An antibody Fv against a Malvaceae EF-hand protein

We start with an antibody Fv whose heavy chain (HC) and light chain (LC) both rest on an EF-hand domain-containing protein from Malvaceae. Every structure and binding effect here is computed, not measured.

The target, possibly one domain of that protein, is: MGRKFGNTGASGDNKEELKRVFKLYGEKNGVTRLYKDDLKNAFEYLGALMPTYKAASALRYIDTDNSGYISGDELEALVEYARSSGFR

The starting design, numbered sequentially along each chain, is: VH: QVHLVQSGAEVKEPGSSVTVSCKASGGNIRKSEISWVRQAPGQGLEWMGGIIPDYEIVTSAQRFQGRVTFTADESTTTVYMDLSSLRSDDTAVYYCARIPMYRTSSGSLRFTHAFDSWGQGTLVTVSS VL: EIVMTQSPATLSLSSGERATLSCRASRSVGKKLAWYQQKPGQAPRLLIYDASKLATGFSARFAGSGSGTEFTLTISSLQSEDSAIYYCQQRSGWGLFTFGQGTKVEIK

In CDR-H2, HC Ile57 lies on the target's Arg20, Val21 and Leu24. In CDR-H3, HC Leu109 covers target Leu24 and Tyr25. LC Lys32 forms a salt bridge with target Glu44, and LC Trp94, in CDR-L3, leans on target Tyr45.

Our first design combines HC Lys31Arg, HC Thr59Val and LC Arg91Tyr, and is predicted to hold the target about as well as before. Val59 gains nonpolar contact with target Arg3 and Phe5, Tyr91 gives up a faint touch on target Tyr45, and position 31 stays uninvolved. We keep the start.

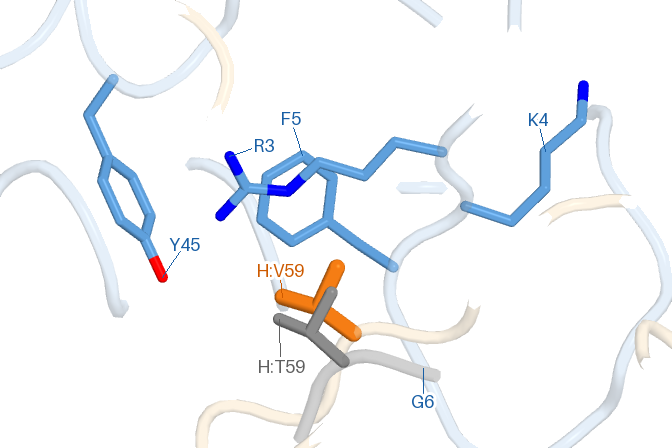
HC Thr59Val near target Arg3, Phe5 and Tyr45, with the old side chain gray, the new one orange and target residues blue. Only one of the repeated predictions is pictured each time, with dashes for its possible hydrogen bonds; the text goes by what most predictions agree on, which may be fewer bonds.

LC Gly95Ala, in CDR-L3, is expected to make the binder stick less tightly. Glycine grazed target Arg3, and alanine finds no partner. The pose shifts, costing HC Val58 its backbone hydrogen bond with target Gly6.

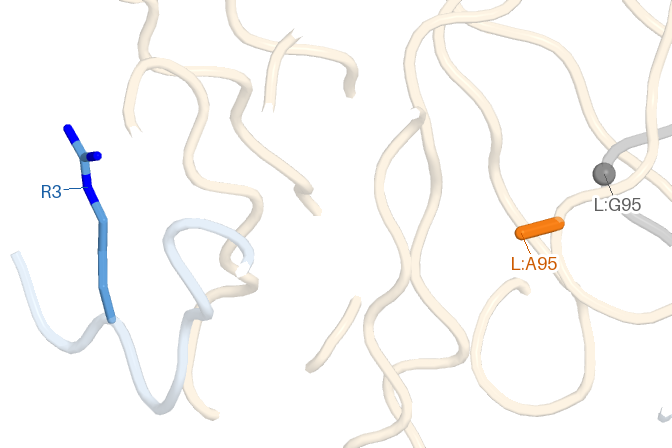
LC Gly95Ala with target Arg3.

After HC Val58Ile, HC Met101Leu and LC Arg91Leu, the predicted hold is far looser. The original residues met target Gly6, Leu24 and Tyr45, respectively. Now the binder cannot be placed reliably, so we have no contacts to explain the loss.

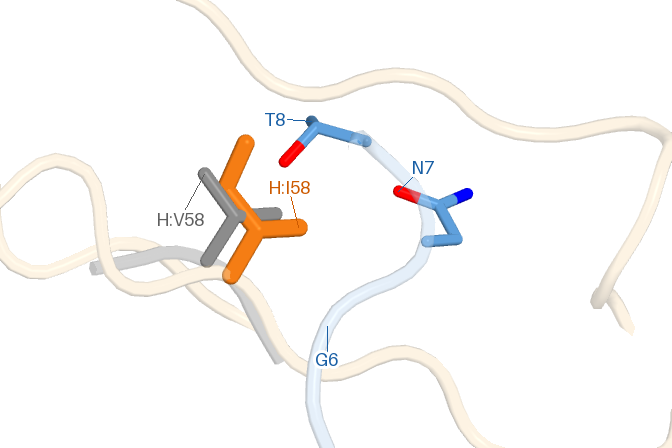
HC Val58Ile, laid onto the earlier pose, with target Gly6, Asn7 and Thr8.

With HC Val58Ala, HC Thr59His and LC Trp94Tyr, computed affinity is roughly maintained. In a shifted pose, His59 and the Tyr94 backbone hydrogen-bond to target Tyr45, while Ala58 trades the bond with target Gly6 for contact with Asn7. Gains and losses may cancel, and the start stays.

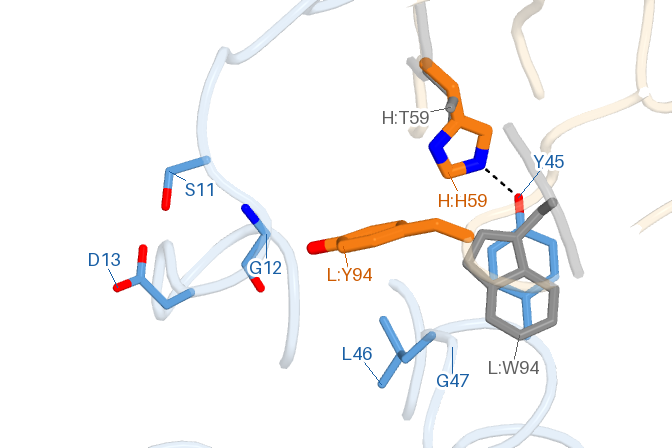
LC Trp94Tyr and HC Thr59His near target Tyr45 and Leu46, with the old binder laid onto the new pose.

If we make LC Gly95Arg, the starting design is outperformed in predicted binding. Where glycine brushed target Arg3, arginine forms a salt bridge with target Glu17. The pose shifts, and LC Trp94 adds target Glu17 and Val21 to its contacts. Alanine caused the same contact losses without these gains, so reach and charge probably matter. This becomes the best design so far.

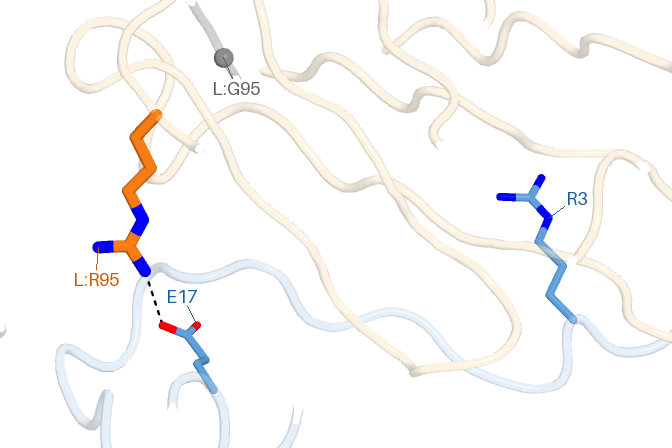
LC Gly95Arg with target Arg3 and Glu17.

Set LC Gly93His against that, and the predicted advantage goes to the best design so far. Like glycine, histidine only skims the target around Tyr45 and Gly47. CDR-H3 gains contacts and loses one, which leaves the drop unexplained.

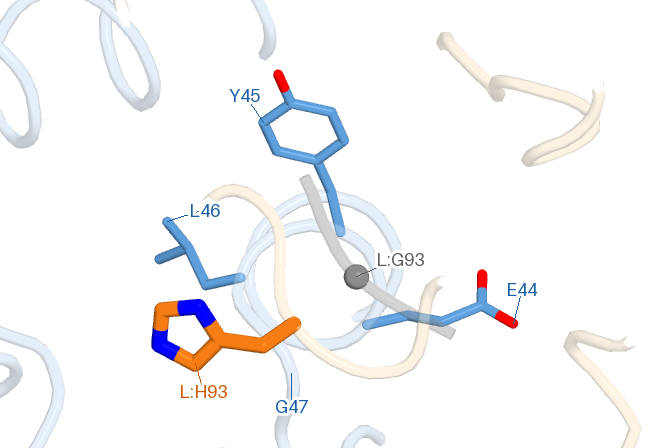
LC Gly93His with target Glu44, Tyr45, Leu46 and Gly47.

According to the prediction, LC Arg27Tyr makes the binder about as good at holding the target. This CDR-L1 arginine scarcely reached target Leu49, and tyrosine makes no lasting contact, so little seems at stake. We keep arginine.

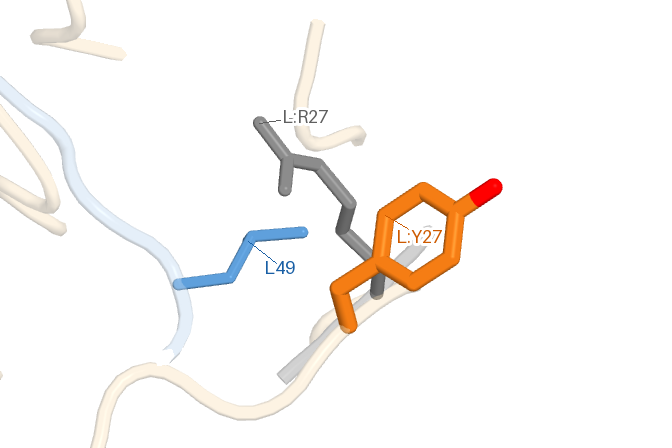
LC Arg27Tyr with target Leu49.

HC Met101Ile, in CDR-H3, is expected to leave the binder sticking much as before. Methionine rested on target Leu24 and the shorter isoleucine does not, perhaps harmlessly because other residues cover it. Methionine stays.

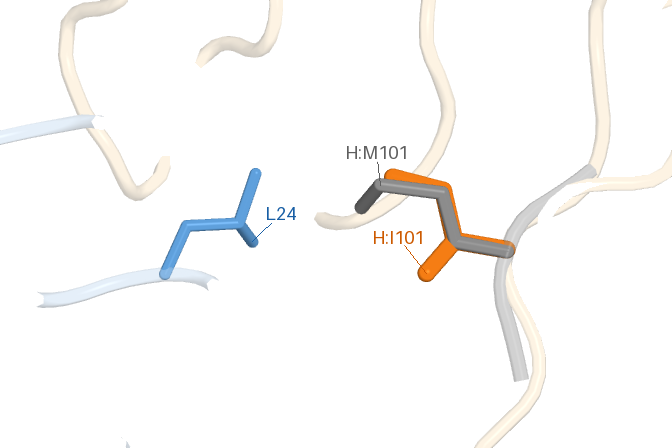
HC Met101Ile with target Leu24.

After LC Arg91Gly, the modelled grip is far looser. Arginine lay against target Tyr45, and glycine offers nothing there. LC Trp94 also loses target Glu17, Val21 and its backbone bond to Tyr45. Since tyrosine was tolerated earlier alongside other mutations, a large side chain at 91 may support the loop.

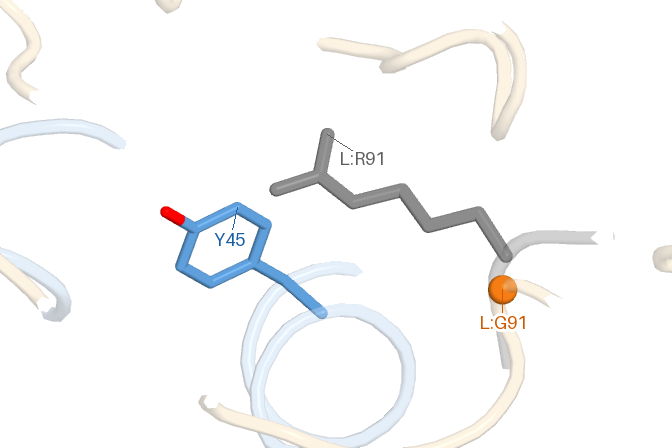
LC Arg91Gly with target Tyr45.

With HC Val58Ile, LC Gly30Arg and LC Arg95Gly, predicted affinity falls sharply. Ile58 bonds to target Gly6 through its backbone, and Arg30 pairs with target Glu44. But the salt bridge to target Glu17 goes, the pose shifts, and LC Trp94 loses the same contacts as just now. The return to glycine is a plausible cause, though not isolated.

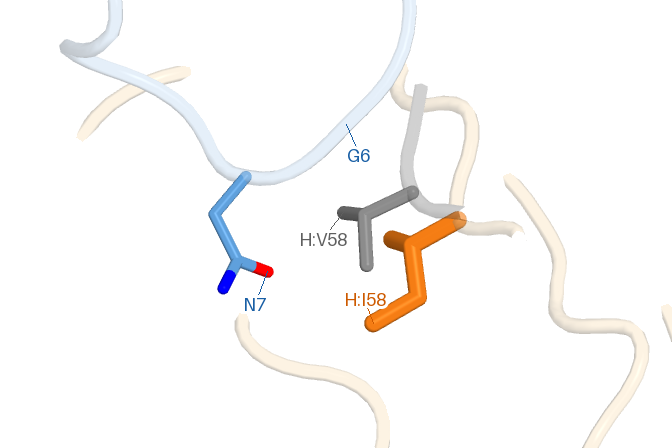
HC Val58Ile with target Gly6 and Asn7.

If we make LC Arg91Ile, Gly93Tyr and Trp94Tyr, the best design so far remains much the better predicted binder. Tyr93 settles on target Tyr45, but Ile91 leaves it. Tryptophan spanned target Glu17, Val21, Tyr45 and Leu46, whereas Tyr94 merely brushes Tyr45. The smaller ring may cost more now that tryptophan does more, but we cannot separate the mutations.

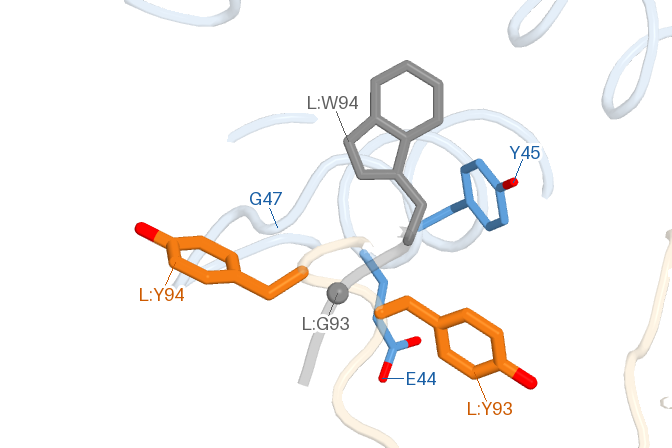
LC Trp94Tyr and Gly93Tyr near target Glu44, Tyr45 and Gly47, with the old binder laid onto the new pose.

For HC Glu56Asp, Ile57Arg and Gly107Asp, the computed advantage lies with the best design so far. Asp56 keeps target Phe5 but loses Arg20. Arg57 abandons the target's Arg20, Val21 and Leu24 for Tyr45, and the LC Lys32 salt bridge disappears. New CDR-H3 hydrogen bonds, including one from the Asp107 backbone to target Lys28, apparently cannot replace these contacts.

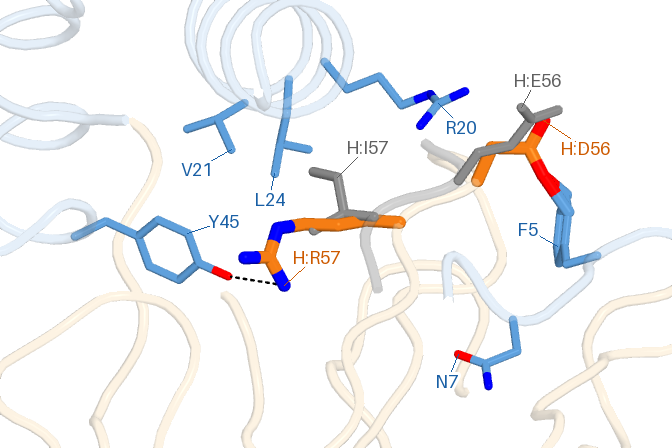
HC Ile57Arg and Glu56Asp with target Phe5, Arg20, Val21, Leu24 and Tyr45.

According to the prediction, HC Phe111Leu makes little difference to the hold. Phenylalanine covered target Leu24 and Tyr45, and leucine keeps only Tyr45. A new hydrogen bond from HC Ser108 to target Asp38 may compensate. We retain phenylalanine.

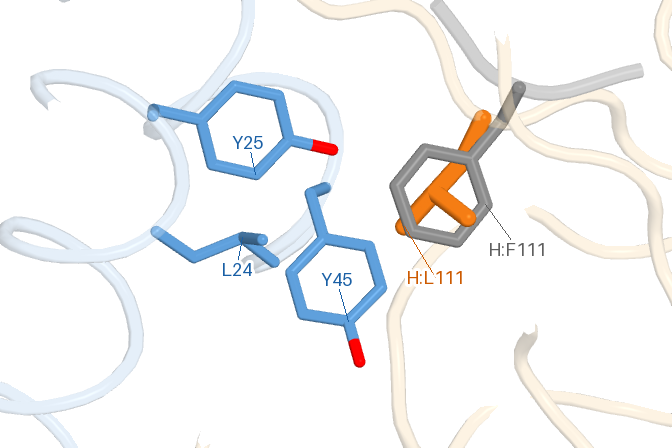
HC Phe111Leu with target Leu24, Tyr25 and Tyr45.

HC Val58Ile, HC Leu109Arg and LC Gly30Arg are together expected to make the binder stick more tightly. Arg109 still lies on target Leu24 and Tyr25, but adds a salt bridge with target Glu27 and hydrogen bonds to Leu24 and Asn41. A long aliphatic stem with a charged tip seems to suit this greasy patch and its acidic edge. Ile58 moves from target Asn7 to Phe5, and Arg30 grazes target Leu49. The gain belongs to the trio, and comes although LC Arg95 leaves target Glu17 and LC Arg91 leaves target Tyr45. We carry all three forward.

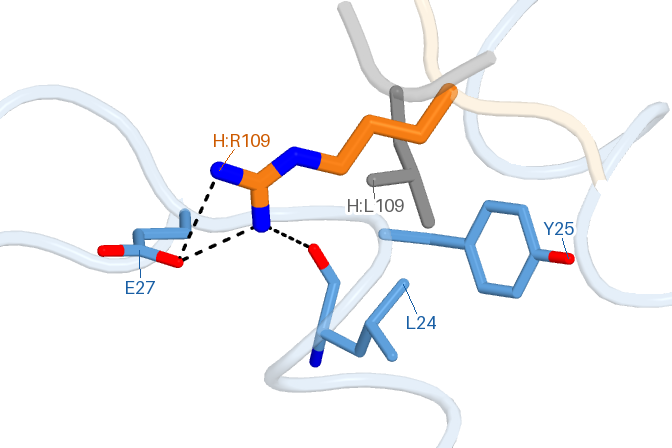
HC Leu109Arg with target Leu24, Tyr25 and Glu27.

After LC Arg95Tyr, the predicted hold is looser than in the best design so far. Arginine had been hydrogen-bonding to the backbone of target Arg88, and tyrosine finds no stable partner. LC Trp94 again loses its backbone bond with target Tyr45, suggesting that bulk alone cannot replace arginine.

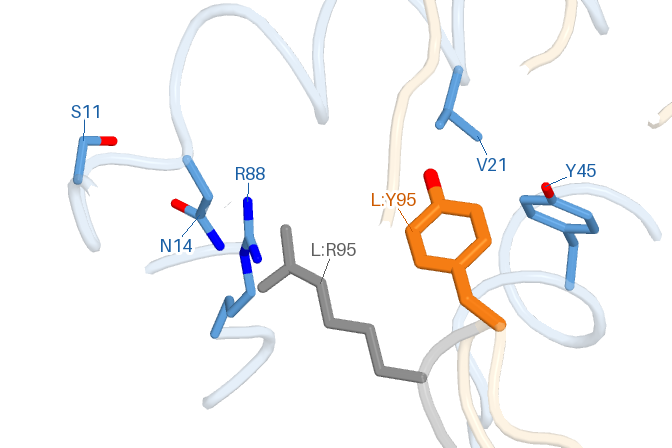
LC Arg95Tyr with target Val21, Tyr45 and Arg88.

With HC Tyr55Phe, computed affinity is about unchanged. Removing the hydroxyl from this CDR-H2 ring ends its contact and hydrogen bond with target Glu27, but it still covers target Leu24, which is probably its main job. Tyrosine stays.

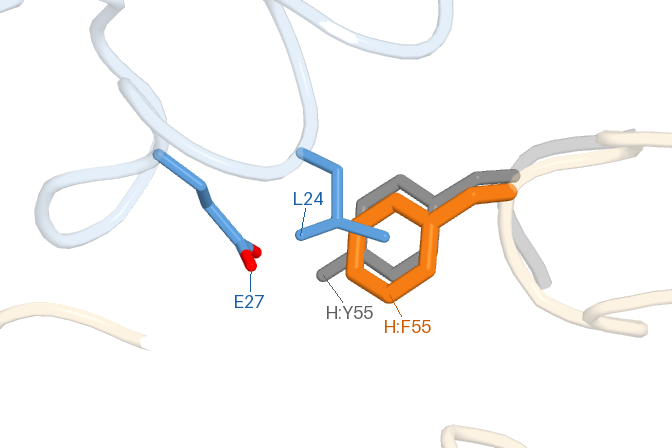
HC Tyr55Phe with target Leu24 and Glu27.

If we make HC Thr104Asp, the best design so far is outperformed in predicted binding. This CDR-H3 threonine hardly reached target Asn41, whereas aspartate hydrogen-bonds to it, a natural pairing of carboxylate and amide. That seems to outweigh HC Ser106 swapping its hydrogen bond to target Asp37 for simple contact. We keep the mutation.

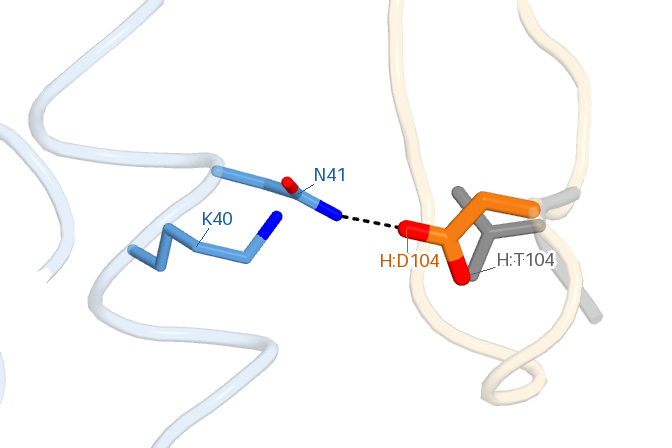
HC Thr104Asp with target Lys40 and Asn41.

That design is the best overall, with a confidently modelled interface and far better predicted binding than the start. It carries HC Val58Ile, Thr104Asp and Leu109Arg, and LC Gly30Arg and Gly95Arg.

Its sequence is: VH: QVHLVQSGAEVKEPGSSVTVSCKASGGNIRKSEISWVRQAPGQGLEWMGGIIPDYEIITSAQRFQGRVTFTADESTTTVYMDLSSLRSDDTAVYYCARIPMYRDSSGSRRFTHAFDSWGQGTLVTVSS VL: EIVMTQSPATLSLSSGERATLSCRASRSVRKKLAWYQQKPGQAPRLLIYDASKLATGFSARFAGSGSGTEFTLTISSLQSEDSAIYYCQQRSGWRLFTFGQGTKVEIK

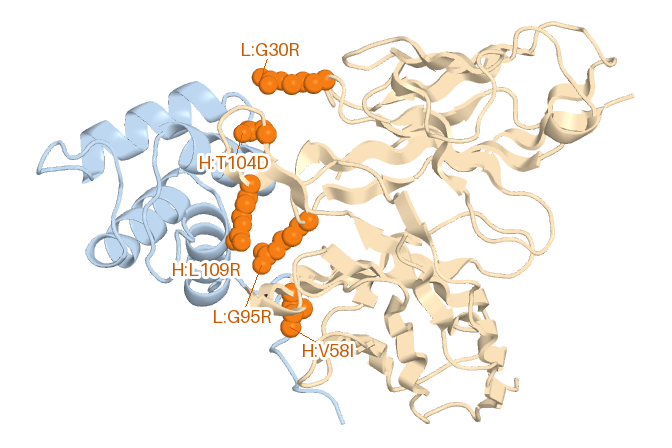
The final complex, with the target pale blue, the binder pale orange and side chains that differ from the start as orange spheres.

So what does this target want? The predictions favor nonpolar cover over its Val21, Leu24, Tyr25 and Tyr45, supplied by isoleucine at HC 57, a ring at HC 55, phenylalanine or leucine at HC 111, and tryptophan at LC 94. Around that, they favor polar side chains that reach a partner: arginine at LC 95, aspartate at HC 104 for target Asn41 and, on less direct evidence, arginine at HC 109 for target Glu27. HC Glu56 and LC Lys32 supply salt bridges to target Arg20 and Glu44.

The predictions disfavor glycine at LC 91, histidine at LC 93, and glycine, alanine or tyrosine at LC 95. Combinations that put an aliphatic residue at LC 91 or arginine at HC 57 also fare worse. Above all, they favor keeping LC Trp94 seated, because a weaker predicted hold repeatedly accompanies the loss of its contacts.